# Mutating a minibinder against a Dyella host attachment protein

An exposed β-strand poses a chemical problem: its backbone groups give up water only for well-aligned partners, while the surrounding side chains demand a matching shape. Here that strand belonged to a host attachment protein from Dyella, and the partner was an 89-residue minibinder. Every structure and binding outcome below was computed, not measured.

Target: MAICWILVSDAARARLFCAAERDSALVEVACYTNPELRGSAQAGGRDQPLPRTHDSLGPGRHAIEPHTSRRTKNARQFASALVDVLSAAHDQRQFQRLFLVAPPQFLGMLREAVGNPETIGFTGEIGRDYVALSPAELHDQLHTEYPHEFHATPARLAS

Starting binder: QSFAEESAEMLKEELENAESKGLKQAIIIFGGKAFIMLRRTEDGIDISVRVMGEAKEFMKELLEKAKDELEPEIYEKLKKKVEEALAKL

The two are predicted to dock like this:
Amino acid sequence: MAICWILVSDAARARLFCAAERDSALVEVACYTNPELRGSAQAGGRDQPLPRTHDSLGPGRHAIEPHTSRRTKNARQFASALVDVLSAAHDQRQFQRLFLVAPPQFLGMLREAVGNPETIGFTGEIGRDYVALSPAELHDQLHTEYPHEFHATPARLAS
Amino acid sequence: QSFAEESAEMLKEELENAESKGLKQAIIIFGGKAFIMLRRTEDGIDISVRVMGEAKEFMKELLEKAKDELEPEIYEKLKKKVEEALAKL
């Protein structure tokens, strides 16, 4: 049976799920955190902390990198690190099929880092921010988008 | 609140989350500067640390702030791994 991993991520955090079979419940097995962007990724969260160097009055104060450019660079570094973890695990044969679930911009960064999809078992994607979903809710979305890869669980009342 | 303080609190939160969910690993990634990997084993928590030279002072500050956030046994493991990583710089 081909083991499937599902990475559900935005630029601030990721959750890794495993499904042993197409009708298996999703089991969360790992998590990843990007502290530099965690506050900014929360919907309705606090304002992003200002960099301390912006408020400094010292010699050598230079042009400050635009905030959005720095955040984009950091998000790419997070995506690259996530893909490195997945690639190493794929080389060790820990899974055969990979699904990526992330909002469109971050999904693009993940896809850039993946490169050749066959080297990591890349099988499909969902361009949505589903980091907050329960495993059951996530499974429902995966089943809706990929019914041949994620079967409905045989959950019915014996009545 | 400094980034080192926030990171130490996040490290505590990730440990608690991993324990409550039974996760096999949790990784904190500092943009290509450093990362901390926490892995559950049958003998407890295994910690791996990688640090780039530009993050040396940050990691020292993180370790100081983590002392009051983490259980002593976990803190001593983290301290050992951070010091080993810094010695290679």
């Amino acid at each position: 049976m081909a083991i499937c991993w599902i990475l559900v991520s935005d630029a601030a955090r990721a959750r890794l799920f495993c499904a042993a079979e197409r009708d298996s419940a999703l089991v969360e097995v790992a998590c990843y955190t990007n502290p530099e962007l965690r506050g900014s990724a929360q919907a309705g969260g606090r304002d992003q902390p200002l960099p301390r160097t912006h408020d400094s009055l010292g010699p050598g104060r230079h042009a400050i990198e635009p905030h959005t450019s720095r955040r984009t660079k950091n998000a790419r570094q997070f995506a690259s690190a996530l893909v490195d973890v997945l690639s190493a695990a794929h080389d060790q044969r820990q899974f055969q099929r990979l699904f990526l679930v992330a909002p469109p911009q971050f999904l693009g960064m993940l896809r850039e880092a993946v490169g050749n999809p066959e080297t990591i078992g890349f099988t499909g994607e969902i361009g949505r921010d589903y980091v907050a979903l329960s495993p059951a809710e996530l499974h429902d979305q995966l089943h809706t988008e990929y019914p041949h890869e994620f079967h409905a669980t045989p959950a019915r009342l014996a009545s | 609140q400094s980034f080192a303080e926030e990171s130490a609190e996040m490290l505590k939160e990730e440990l608690e989350n991993a324990e409550s969910k039974g996760l096999k690993q949790a990784i904190i990634i500092f943009g290509g500067k450093a990362f901390i990997m926490l892995r559950r084993t049958e003998d407890g928590i295994d910690i791996s640390v990688r640090v780039m030279g530009e993050a040396k002072e940050f990691m020292k500050e993180l370790l100081e702030k983590a002392k009051d956030e983490l259980e002593p046994e976990i803190y001593e493991k983290l301290k050992k791994k951070v010091e080993e990583a810094l010695a290679k710089l």

The binder's first strand paired with target Cys31 and Thr33, while its first helix covered target Pro35 and Arg38. Each step mutated the template, meaning the best design so far. Mutated residues are always the binder's.

## Step 1: Phe3His, Lys33Leu

Phe3 packed against target Pro35 and Glu36; Lys33 had no steady contact. The double mutant was predicted to underperform the template badly. No reliable pose emerged, leaving the cause open.

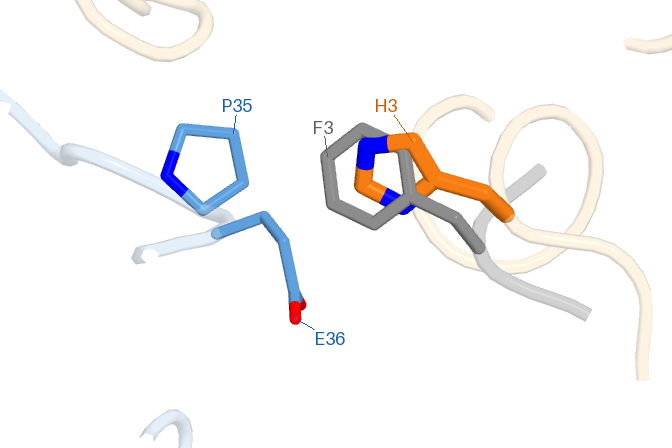
Phe3His beside target Pro35 and Glu36, with the old side chain gray, the new one orange and target residues blue. Each close-up shows one of several predicted models, with close polar atoms joined by dashes; the text counts only contacts that most of the models share.

## Step 2: Glu6Asp, Leu23Phe

Glu6 had no lasting contact, while Leu23, in a loop, lay across target Glu28 through Cys31. The pair sharply reduced predicted affinity. The complex was too uncertain to interpret.

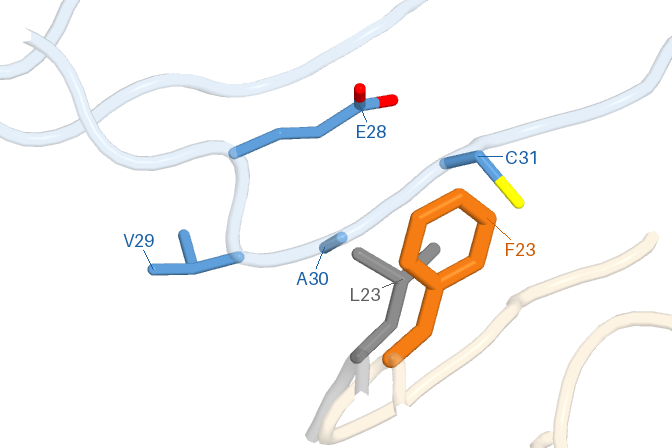
Leu23Phe with target Glu28 through Cys31.

## Step 3: Phe3Tyr, Ile28Leu, Gly31Ala

Phe3 and Ile28 both rested on target Pro35, and Gly31 grazed target Glu36, Asn74 and Gln77. Modelled engagement fell steeply. Without a dependable pose, no mutation could be singled out.

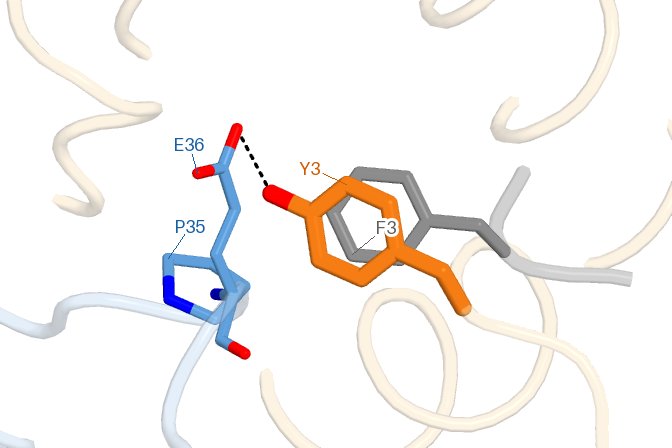
Phe3Tyr with target Pro35 and Glu36.

## Step 4: Glu6Arg, Leu23Ile, Lys24Arg

Glu6 was free, Leu23 covered the target strand, and Lys24 made a backbone hydrogen bond with target Val29. With these mutations, expected affinity was much lower. Arg6 found no partner, Ile23 missed target Cys31, and Arg24 only brushed Val29, suggesting a looser loop.

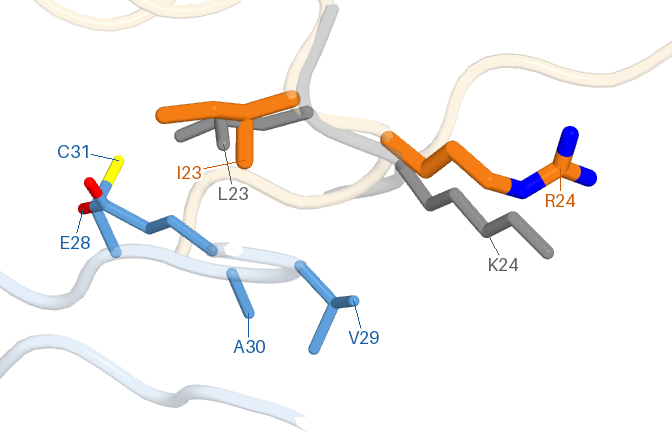
Leu23Ile and Lys24Arg with target Glu28 through Cys31.

## Step 5: Ser2Asp, Ala26Pro, Ile27Met

Ser2 had no steady contact and Ala26 skimmed target Cys31. Ile27 paired with the backbone of target Cys31 and Thr33 and packed against Tyr32. This binder fell far short of the template in prediction, with no trustworthy pose. Proline lacks a backbone NH and may have disrupted the strand.

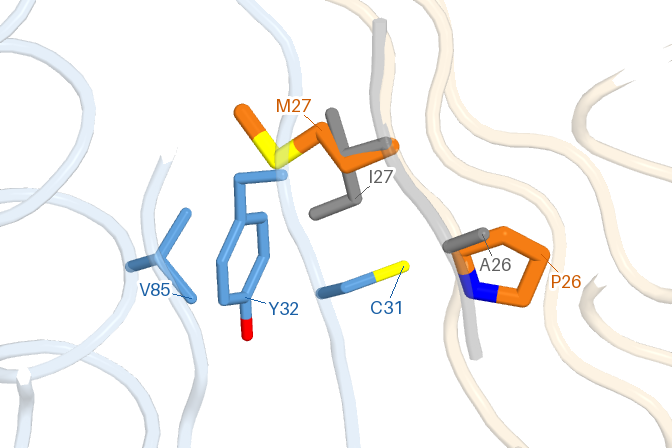
Ile27Met and Ala26Pro with target Cys31, Tyr32 and Val85.

## Step 6: Phe3Tyr, Ile28Thr

Phe3 touched target Pro35 and Glu36, and Ile28 also met Pro35. The variant was strongly affinity-reducing in the model. Both replacements kept those contacts, and Thr28 added target Thr33. New hydroxyls may have suited the nonpolar proline ring poorly.

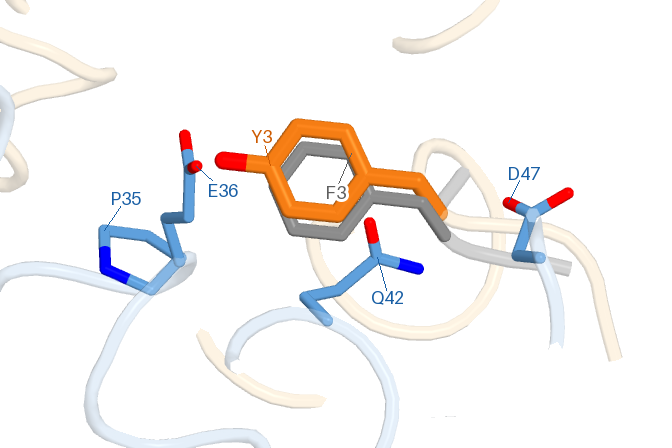
Phe3Tyr with target Pro35, Glu36, Gln42 and Asp47.

## Step 7: Phe58Leu

Phe58, in the second helix, made no steady target contact. Predicted engagement declined. Leu58 also stayed clear, although binder Phe35 now reached target Ala81. The contacts did not explain the loss; altered internal packing might.

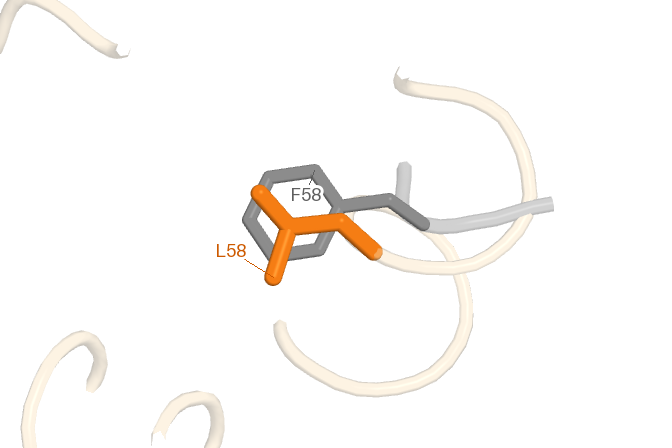
Phe58Leu, with no target residue close enough to draw.

## Step 8: Leu23Phe, Ala26Trp

Leu23 spanned target Glu28 through Cys31, and Ala26 lightly touched Cys31. With both enlarged, computed affinity was far lower. Their contacts persisted, but binder Gln25 lost its backbone bond to Cys31, perhaps because the bulk pried the strands apart.

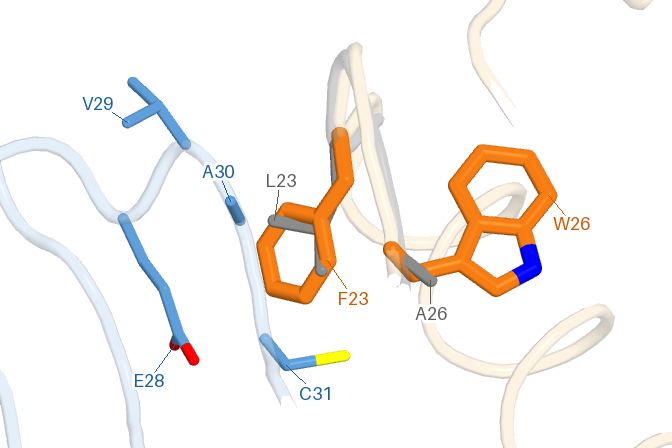
Leu23Phe and Ala26Trp with target Glu28 through Cys31.

## Step 9: Leu23Val, Ile29Gly

Leu23 lay on the target strand; Ile29 paired with target Thr33 and packed against helical Phe78 and Ala81. This binder was predicted to trail the template widely, and its placement was unreliable. Glycine plausibly cost both hydrophobic burial and strand stability.

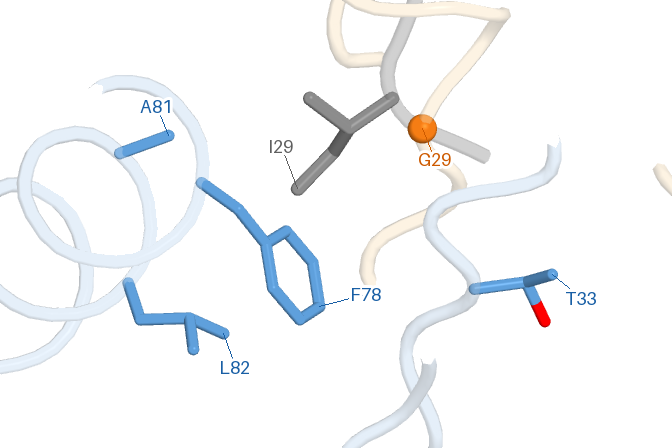
Ile29Gly with target Thr33, Phe78, Ala81 and Leu82.

## Step 10: Ser7Phe, Lys24Ile, Gln25Leu

Ser7 grazed target Pro35, while Lys24 and Gln25 made backbone bonds to target Val29 and Cys31, respectively. The combination greatly weakened predicted binding. Ile24 packed on target Ala30 and took over the Cys31 bond from position 25, suggesting a slipped strand register. Phe7 found no partner, and binder Lys21 lost its salt bridge to target Glu28.

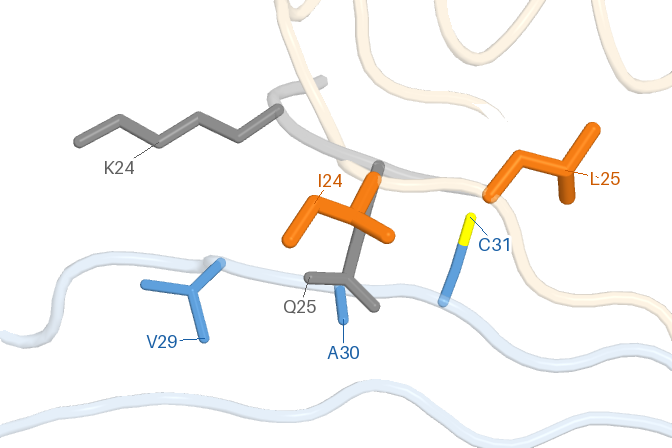
Gln25Leu and Lys24Ile with target Val29, Ala30 and Cys31, the old binder laid onto the new pose.

## Step 11: Ile27Phe, Phe30Tyr

Ile27 sat against target Tyr32 within the paired strand, and Phe30 against target Pro35. Modelled engagement was reduced. Yet these contacts survived, Phe27 added target Ala30, binder Ile29 reached Tyr32, and binder Lys33 formed a salt bridge with target Glu36. The contacts offered no explanation.

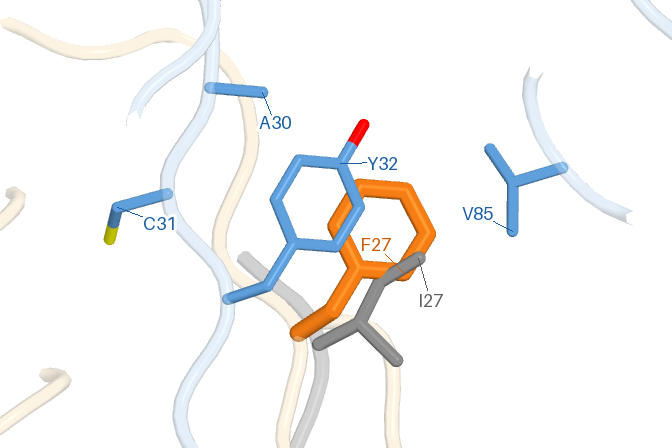
Ile27Phe with target Ala30, Cys31, Tyr32 and Val85.

## Step 12: Lys24Pro, Ile27Val, Met59Phe

Lys24 hydrogen-bonded to target Val29, Ile27 paired with the strand beside target Tyr32, and Met59 had no steady contact. Predicted affinity rose, and this became the template.

Pro24 traded the hydrogen bond for packing on Val29, Val27 preserved its predecessor's contacts, and Phe59 stayed off the target. Binder Ile29 gained Tyr32 and binder Phe35 gained target Ala81, while Leu23 released target Ala30. A stiffer loop or a snugger strand may have helped, but no mutation was tested alone.

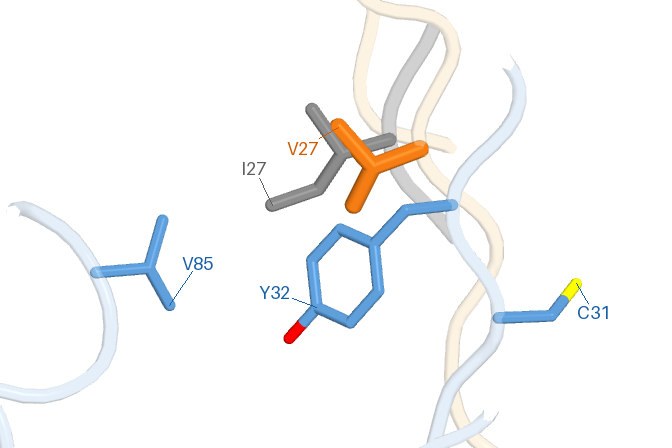
Ile27Val with target Cys31, Tyr32 and Val85.

## Step 13: Phe3Leu, Glu6Met, Phe30Tyr

Phe3 and Phe30 flanked target Pro35, and Glu6 now hydrogen-bonded to the backbone of target Ala41. The mutant did far worse than the template in prediction. Leu3 kept its contacts, Met6 lost the bond, and Tyr30 moved from Pro35 to target Glu36. Binder Glu13 gained a salt bridge to target Arg38, but Glu14 lost its bond to target Thr33. Poorer coverage of Pro35 may have contributed.

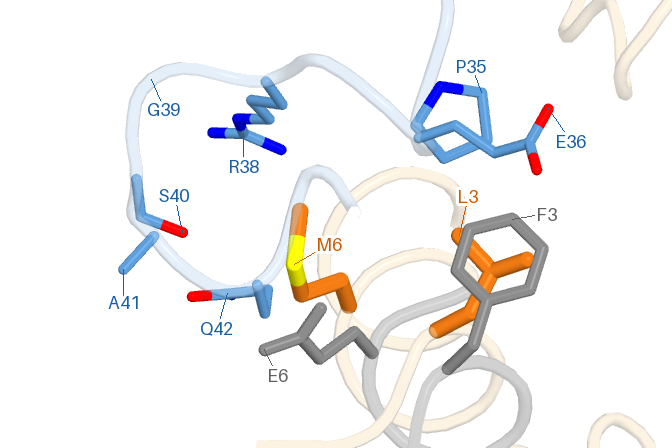
Phe3Leu and Glu6Met with target Pro35, Glu36 and Arg38 through Gln42.

## Step 14: Ile28Met

Ile28 packed against target Pro35 from the first strand. The mutation enhanced predicted affinity and was carried forward. Met28 touched the same residue, so the gain probably reflected fit: a flexible, unbranched, nonpolar chain may settle against the ring more easily.

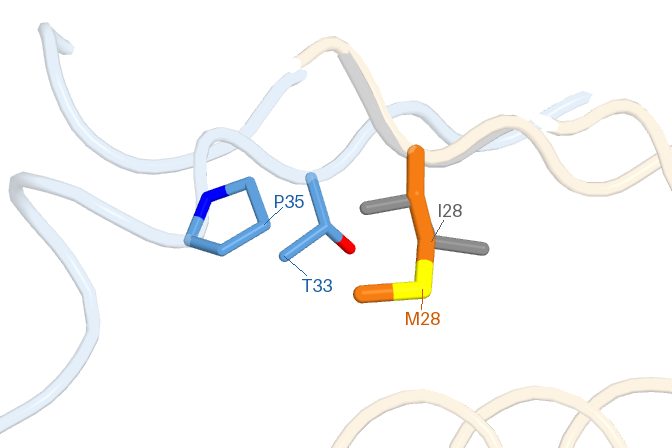
Ile28Met with target Thr33 and Pro35.

## Step 15: Phe35Lys, Gly53Pro

Binder Phe35, on the second strand, touched target Ala81; Gly53, in the second helix, had no steady contact. Modelled engagement improved, and both mutations joined the template. Neither new residue held onto the target, so contacts did not explain the gain. Proline may have stiffened the binder, or lysine may have suited an exposed position.

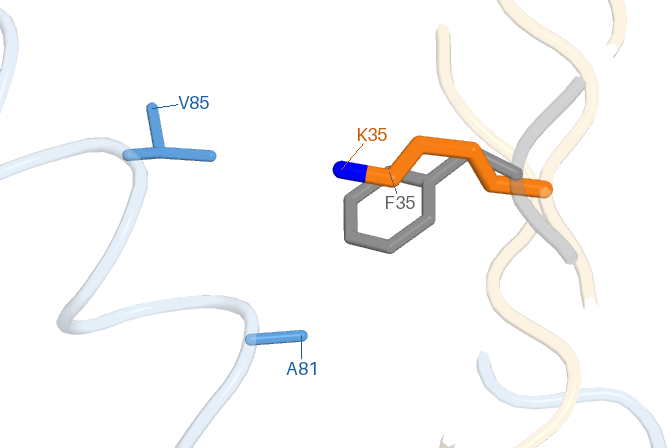
Phe35Lys with target Ala81 and Val85.

## Step 16: Glu14Thr

Glu14 hydrogen-bonded to target Thr33 and formed a salt bridge with target Arg38. Expected affinity was essentially unchanged, and the template kept Glu14. Thr14 only brushed target Cys31 and Thr33; binder Lys21 gained packing on target Glu28, and Ile29 lost target Tyr32. The polar bonds perhaps barely repaid the cost of displacing water.

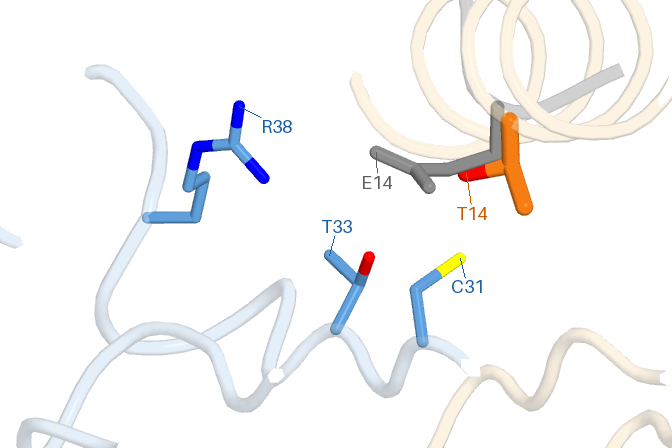
Glu14Thr with target Cys31, Thr33 and Arg38.

## Step 17: Phe3His, Ala26Ser, Phe30Leu

Both phenylalanines packed on target Pro35, and Ala26 grazed target Cys31. This binder was predicted to lag far behind the template. Leu30 retained Pro35 and Ser26 still skimmed Cys31, but His3 held only target Glu36. Binder Glu14 and Lys21 lost their salt bridges. Despite some new packing elsewhere, weaker enclosure of Pro35 may have unsettled the first helix.

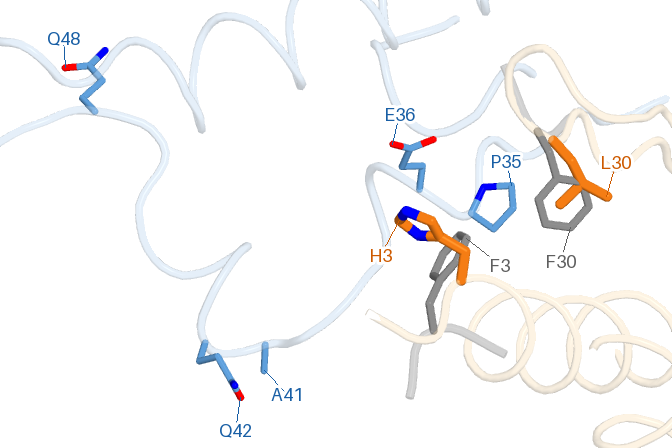
Phe3His and Phe30Leu with target Pro35, Glu36, Ala41, Gln42 and Gln48.

## Step 18: Glu6Val

In this template, Glu6 only grazed target Gly39. The mutation was roughly neutral for predicted affinity and was not kept. Val6 brushed Gly39 and target Gln42, consistent with a peripheral position.

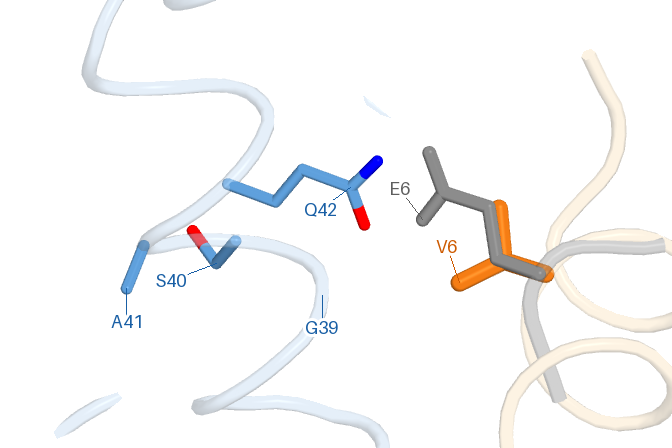
Glu6Val with target Gly39 through Gln42.

## What this target wants from a binder

The best design came from step 15. It carried Lys24Pro, Ile27Val, Ile28Met, Phe35Lys, Gly53Pro and Met59Phe, and was predicted to bind far better than the start, with a confidently modelled interface.

Final binder: QSFAEESAEMLKEELENAESKGLPQAVMIFGGKAKIMLRRTEDGIDISVRVMPEAKEFFKELLEKAKDELEPEIYEKLKKKVEEALAKL

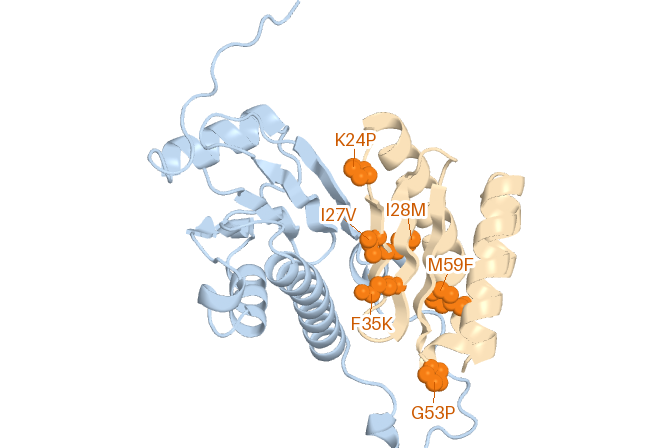
The final complex, with the target pale blue, the binder pale orange and side chains that differ from the start as orange spheres.

The predictions favored intact backbone pairing from binder positions 25, 27 and 29 to target Cys31 and Thr33. Compact, β-branched Val27 and Ile29 suited target Tyr32, with Ile29 also reaching target Phe78 and Ala81. Leu23 and Pro24 covered the start of the target strand, and Lys21 paired with target Glu28.

Around target Pro35, they favored a nonpolar enclosure of binder Phe3, Met10, Met28 and Phe30; Met28 was the only improvement isolated. Binder positions 6 and 14 each tolerated a smaller, uncharged residue.

They disfavored shrinking Phe58, and every combination that replaced Phe3, Leu23, Ala26 or Phe30, enlarged position 27 to phenylalanine, or put glycine at 29. Those combinations warrant caution, although their individual mutations were never tested alone.